# Side-chain preferences of a minibinder for bacterial acyl carrier protein

The binder covers a mostly helical surface of bacterial acyl carrier protein, where hydrophobic side chains lie among polar and acidic ones, together with the adjoining loops.

Target sequence: MSNIEKLKKAFADALLIDESNVTDSLVYQSIPEWDSVSHMILINEIESTFDISIETDDVIDMSSFAKAKEILNKYNVEF

Starting binder, 75 residues: PSFDELYEILTEKLIKYLKELGASEDFVEMFVFFYKWGVEAGPKTLDELEAYAEAFAKFAGIWVRRKVAKEKANQ

Co-folded model of the target and the binder:
């Protein structure tokens, strides 16, 4: 699976939404499924998927699918 | 207690719990930030607030235990 496919799956699994809804327009508060609890689950899924440890500042900043791709470049995960 | 009073009590319990598990000040501040964010967006009753606080503490505790265990392994 490509990195983009892996990331979409991580979002879908953590937020319990369809992968087709995981797009660059997906932002925190655009859907009720993305809340503080599911956000922490999402970070866990991403860390597990890419075998990385995300810093606290980046956890706070990861407010959208588009932003997640940007942040993960810092961790050598490219899209 | 009022909603705000219960929120303060549960926030203090969360902080104490995470520190007892070995969470750094940075992680405690991060979890308090997300906890506040979720409370502002979600629970409206005292029962809902207690349920939310319990669920949040469970997930935060799992994360902290994993991070602390990793740090001990590196010593």
């Amino acid at each position: 699976m490509s990195n983009i496919e892996k990331l979409k799956k991580a979002f879908a699994d953590a937020l319990l939404i369809d992968e087709s809804n995981v797009t660059d327009s997906l932002v925190y508060q655009s859907i009720p499924e993305w809340d503080s609890v599911s956000h922490m689950i999402l970070i866990n899924e991403i860390e597990s998927t890419f075998d990385i440890s995300i810093e606290t500042d980046d956890v706070i900043d990861m407010s959208s699918f588009a932003k997640a791709k940007e942040i993960l470049n810092k961790y050598n995960v490219e899209f | 207690p009022s909603f705000d009073e219960l929120y303060e009590i549960l926030t203090e319990k969360l902080i104490k719990y995470l520190k007892e598990l070995g969470a750094s000040e940075d992680f405690v501040e991060m979890f308090v930030f997300f906890y506040k964010w979720g409370v502002e967006a979600g629970p409206k009753t005292l029962d809902e607030l207690e349920a939310y606080a319990e669920a949040f503490a469970k997930f935060a505790g799992i994360w902290v235990r994993r991070k602390v265990a990793k740090e001990k392994a590196n010593q």

All structures and binding outcomes here are model predictions, and experiments might show something different. Each trial is compared with the parent sequence, meaning the best design up to that point. Mutations are always in the binder.

Trial 1. D26→R + F34→E, computed against the starting sequence, is negative for binding. Both positions are on helix 2, but neither design can be placed reliably on the target, so contacts cannot explain the loss or assign it to one mutation. The pair is dropped.

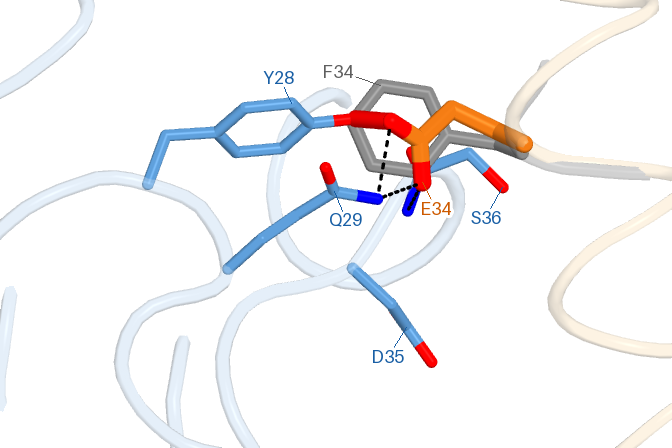
F34→E near target Y28, Q29, D35 and S36 (blue), with the old side chain gray, the new one orange and the old binder overlaid on the new pose. Each close-up shows one of several predicted models, with close polar atoms joined by dashes; the discussion ignores those that don't recur across predictions.

Trial 2. With F59→T, the predicted interaction is undisturbed. A small polar side chain replaces an aromatic ring on helix 3, and the binding geometry remains uncertain. The parent sequence stays.

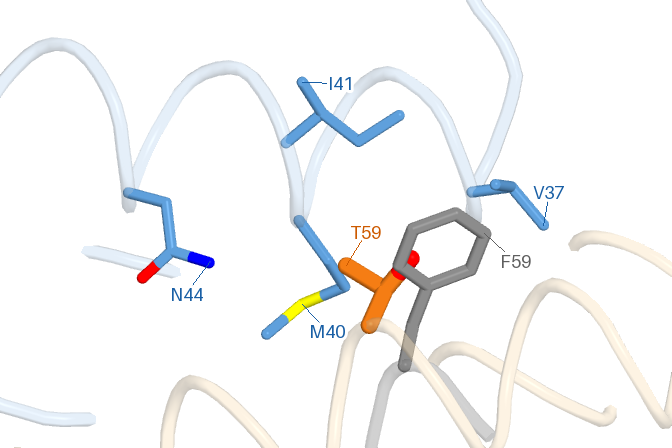
F59→T with target V37, M40, I41 and N44.

Trial 3. Assessed with F33→Y, the binder is predicted to perform like the parent sequence. The new tyrosine on helix 2 rests against target I60, though the parent offers no dependable pose for comparison. F33 is retained.

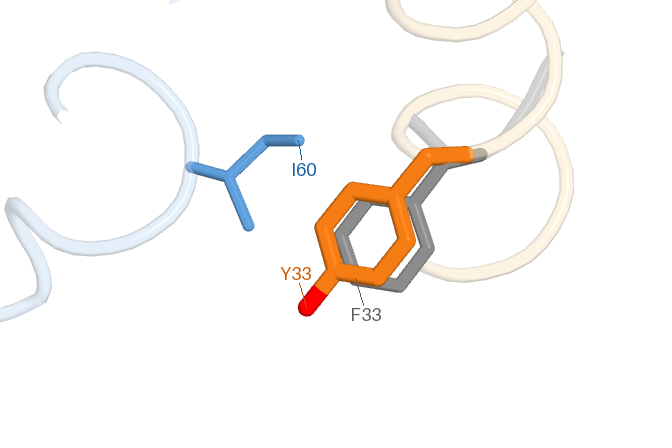
F33→Y beside target I60.

Trial 4. Put simply, F34→V + R66→K is expected to make the binder stick more tightly. Where the parent has no settled placement, V34 now sits against target S36, with a backbone hydrogen bond to it. On helix 3, K66 hydrogen-bonds to target N44 and forms a salt bridge with target E47. A compact side chain may fit better beside the serine, and lysine complements the acid, but their contributions are not separated. Both mutations are carried forward.

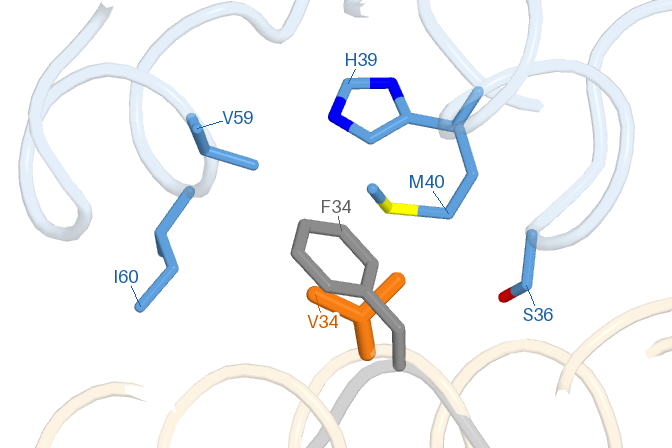
F34→V among target S36, H39, M40, V59 and I60.

Trial 5. After F59→A, the binder shows parity in predicted affinity with the parent sequence. F59 lies against target V37 and I41 and makes a backbone hydrogen bond to N44, whereas alanine only grazes target V37, M40 and I41. New packing of binder F56 on target V37, and binder W63 on target E47, may compensate. The parent sequence is unchanged.

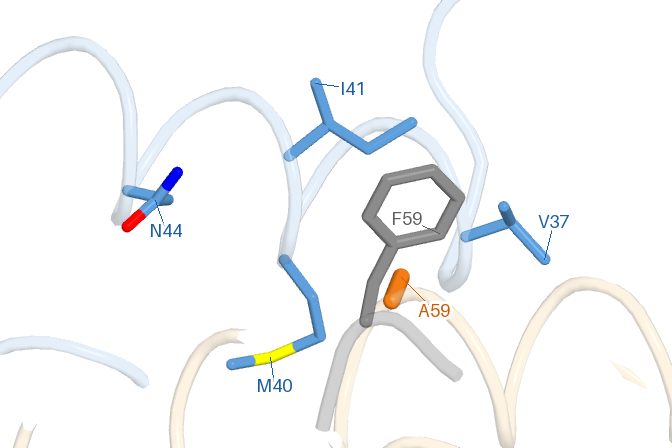
F59→A with target V37, M40, I41 and N44.

Trial 6. Following G42→V, the binder is predicted to bind more strongly. The glycine on helix 2 has no lasting target contact, while valine reaches target D35. Binder Y52 also gains hydrogen bonds to target D35 and the V37 backbone, and binder F56 meets target V37. The added bulk plausibly helps seat this end of both helices. V42 joins the parent sequence.

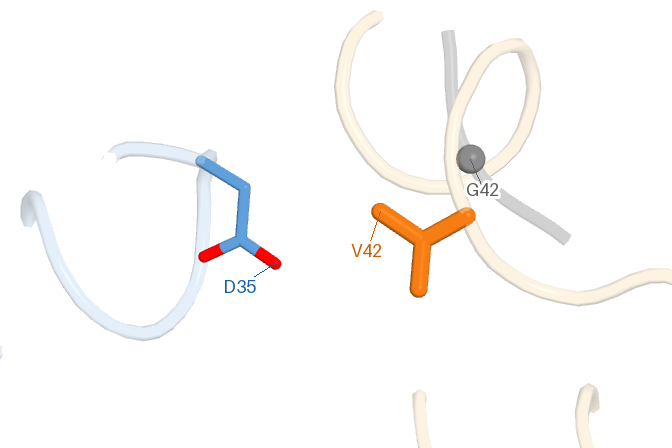
G42→V beside target D35.

Trial 7. F59→A, computed against the updated parent sequence, is flat for binding. Alanine keeps the backbone hydrogen bond to target N44 but gives up packing on target V37 and I41, while binder W63 picks up target I43. The ring appears dispensable, but its removal is not adopted in this trial.

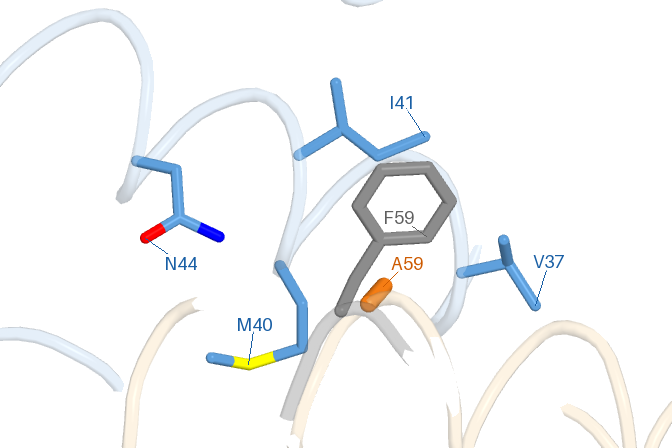
F59→A facing target V37, M40, I41 and N44.

Trial 8. Due to G38→A, the predicted interaction is severely undermined. G38 on helix 2 makes a backbone hydrogen bond to target S36, and with alanine the binder no longer has a reliable pose. The helix probably approaches so closely here that even a methyl group is too much. Glycine stays.

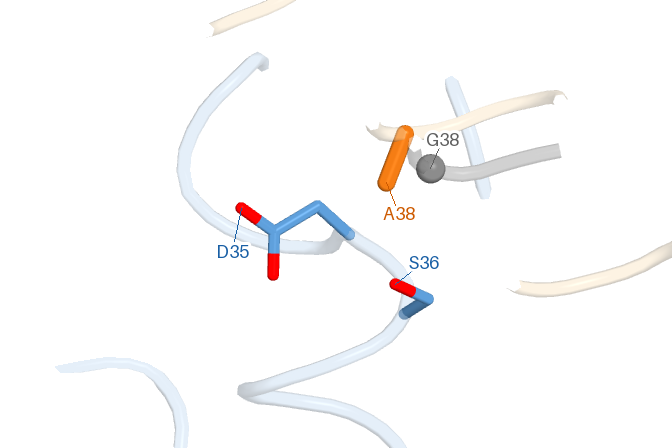
G38→A next to target D35 and S36.

Trial 9. Assessed with V34→L + K66→R, the modelled binder performs like the parent sequence. Leucine preserves the backbone hydrogen bond to target S36 without valine's packing there, and arginine loses lysine's links to target N44 and E47. Binder Y52 lets go of target D35 and the V37 backbone, while binder W63 gains target I43. The contacts do not explain why these losses cost so little. Neither mutation is kept.

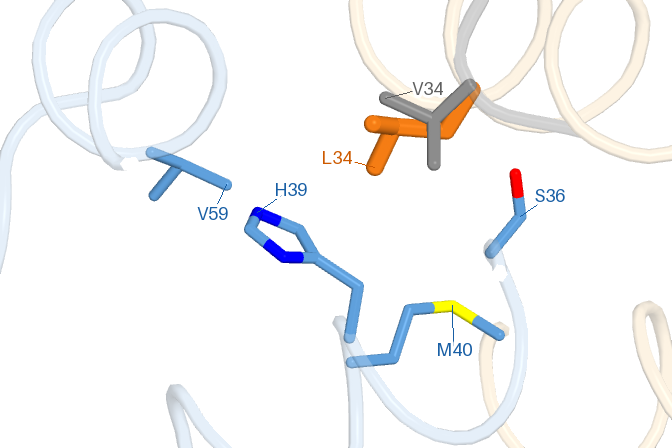
V34→L with target S36, H39, M40 and V59.

Trial 10. Put simply, Y52→I is predicted to make the binder stick less tightly. Y52 on helix 3 covers target D35, S36 and V37, hydrogen-bonding to the aspartate and to the backbone of the other two. Isoleucine, shorter and without a hydroxyl, holds none of them, which likely accounts for the loss. Binder V34 and G38 also lose their backbone bonds to target S36, and binder F27 leaves target T56. Fresh packing of binder V34 on target M40, and binder W63 on target I43 and E47, does not make up the difference. Y52 is retained.

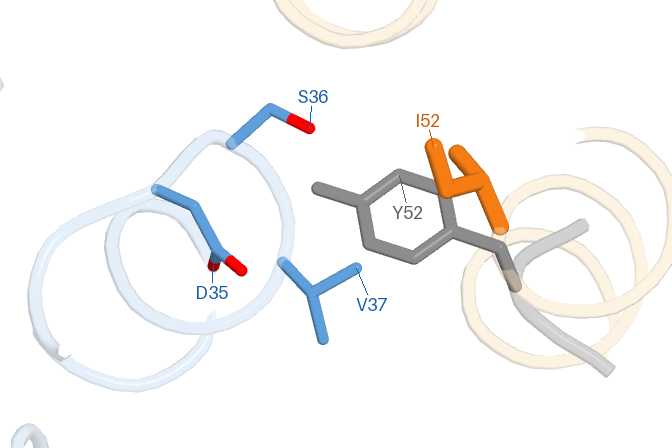
Y52→I with target D35, S36 and V37.

Trial 11. After F31→N, the binder shows a large gain in predicted affinity over the parent sequence. F31 on helix 2 leans on target M40, whereas asparagine hardly reaches it, so the contacts alone do not explain the gain. One possibility is that the ring crowds the methionine, and a smaller residue lets the surrounding interface settle. N31 is carried forward.

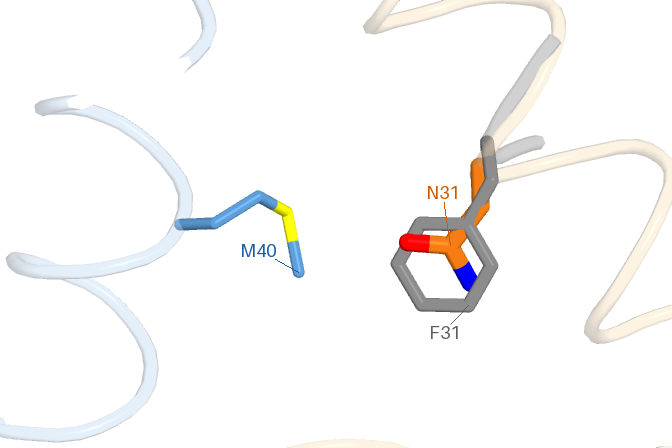
F31→N beside target M40.

Trial 12. Following K70→N, the binder is expected to bind far more weakly. K70 on helix 3 lies along target S53, which the shorter asparagine only brushes, and the hydrogen bond from binder Y52 to target D35 disappears. Reach may matter here, although these changes are modest for so large a loss. K70 stays.

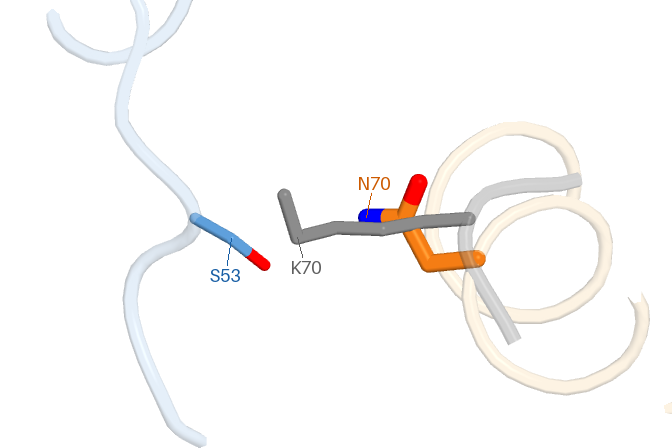
K70→N beside target S53.

Trial 13. W37→Q + F59→A, computed against the parent sequence, is positive for binding. On helix 2, tryptophan's packing against target Y28 and I60 gives way to glutamine's hydrogen bond to Y28 and a backbone bond to target Q29, chemistry that may suit this loop. A59 keeps target M40 and N44 while releasing V37 and I41. Binder V34 gains target M40, and binder Y52 loses its bond to the target V37 backbone. F59→A alone is neutral in earlier parents, but neither mutation is isolated in this one, so the gain belongs to the pair. Both are kept.

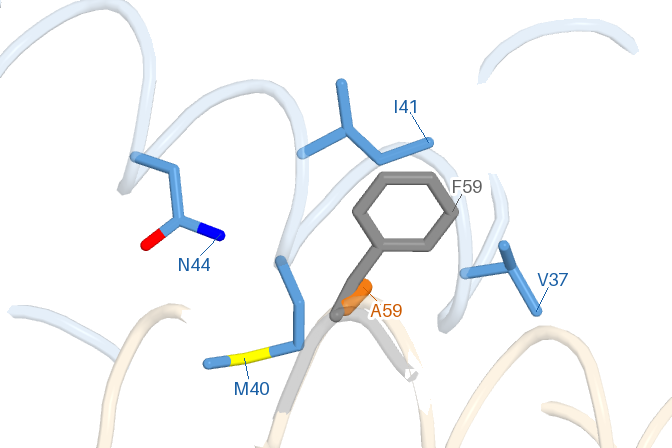
F59→A alongside target V37, M40, I41 and N44.

Trial 14. Due to M30→W, the modelled interaction is greatly undermined. M30 on helix 2 spans target T56, V59 and I60, but tryptophan misses V59. Binder F27 and F33 come away from target T56 and I60 respectively, and binder V34 loses its backbone bond to target S36. The rigid indole seems to prop the helix away from a patch that flexible methionine can follow. M30 is retained.

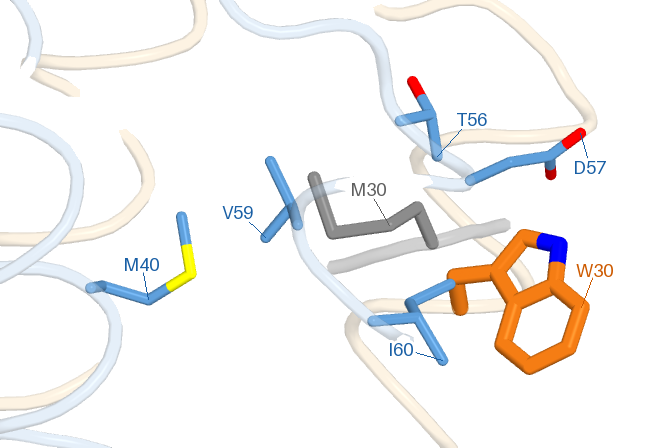
M30→W among target M40, T56, D57, V59 and I60.

Trial 15. Assessed with V34→L + Q37→E, the binder is predicted to match the parent sequence. Leucine keeps the backbone bond to target S36 and the contact with M40, trading its packing on S36 for target H39 and I60. Binder M30 also reaches target M40. Glutamate loses the hydrogen bonds to target Y28 and Q29, as binder Y52 does to target D35. Extra hydrophobic contact may offset the polar losses. The parent sequence stands.

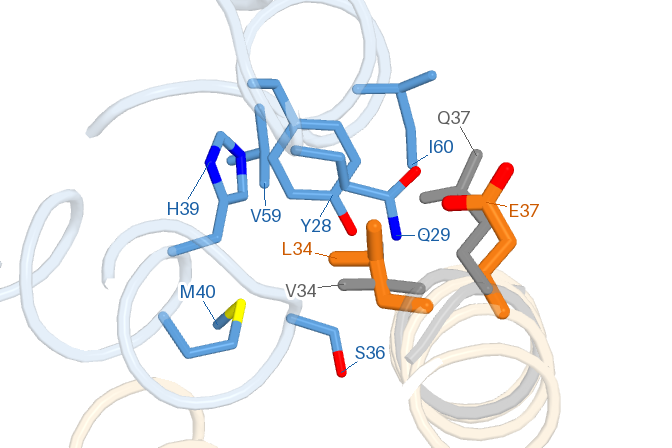
V34→L + Q37→E with target Y28, Q29, S36, H39, M40 and I60.

Trial 16. Put simply, F27→L + K70→Y is expected to leave the binder sticking about as before. On helix 2, leucine retains little of phenylalanine's contact with target T56, while Y70 rests on target S53 as lysine does. Alongside trial 12, this suggests that reach matters more than charge at position 70, though the paired mutation leaves some doubt. Neither is adopted.

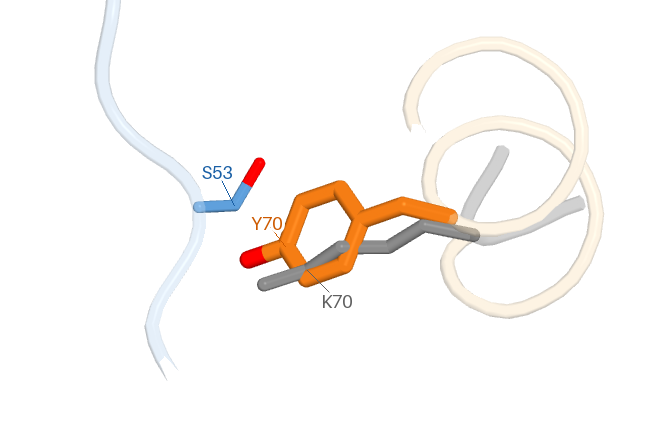
K70→Y beside target S53.

Trial 17. After W63→T, the binder shows a large loss in predicted affinity relative to the parent sequence. W63 on helix 3 presses against target M40 and V59 and hydrogen-bonds to E47, while threonine engages only target N44. Binder Q37 loses its bonds to target Y28 and Q29, and binder A59 leaves target M40. Binder K66 gains a hydrogen bond to target S48, and binder K70 a salt bridge with target D51, but these apparently cannot replace the indole's hydrophobic anchoring. W63 stays.

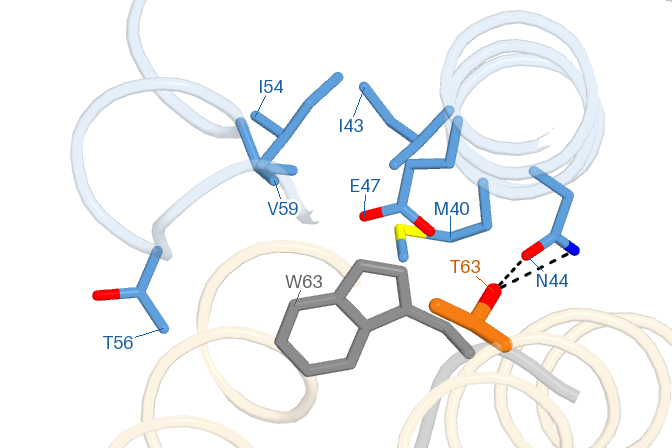
W63→T among target M40, I43, N44, E47 and V59.

The best design overall comes from trial 13. It carries F31→N + F34→V + W37→Q + G42→V + F59→A + R66→K, has a confidently modelled interface, and is predicted to bind far better than the start.

Final binder: PSFDELYEILTEKLIKYLKELGASEDFVEMNVFVYKQGVEAVPKTLDELEAYAEAFAKAAGIWVRKKVAKEKANQ

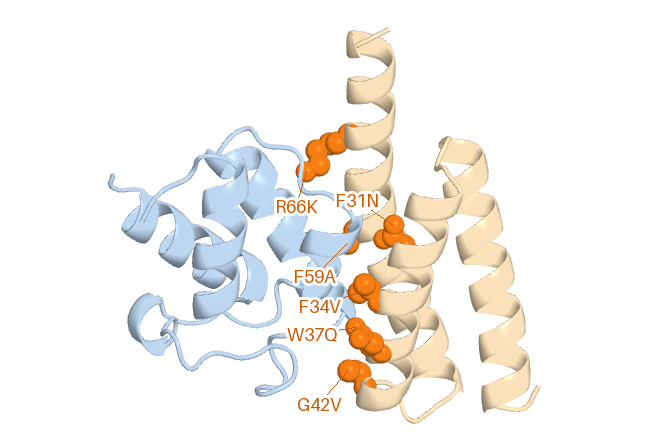
The final complex, with the target pale blue, the binder pale orange and side chains that differ from the start as orange spheres.

The predictions favor a hydrophobic center built from binder helices 2 and 3. Position 63 needs a large aromatic such as tryptophan against target M40 and V59, and position 30 a flexible nonpolar chain such as methionine across target T56, V59 and I60. Asparagine is strongly preferred to phenylalanine at binder position 31, and alanine suffices at 59. Around target D35, S36 and V37, the favored binder has glycine at 38, valine at 42, a hydrogen-bonding tyrosine at 52 and a modest aliphatic residue at 34.

At the edges, binder Q37 meets target Y28 and Q29, and binder K66 and K67 pair with target E47. Positions 37 and 66 tolerate alternatives in paired trials, while 67 is untested. Position 70 appears to need enough length to reach target S53. The predictions argue against adding bulk at binder positions 30 and 38, and against shortening the side chains at 52, 63 and 70.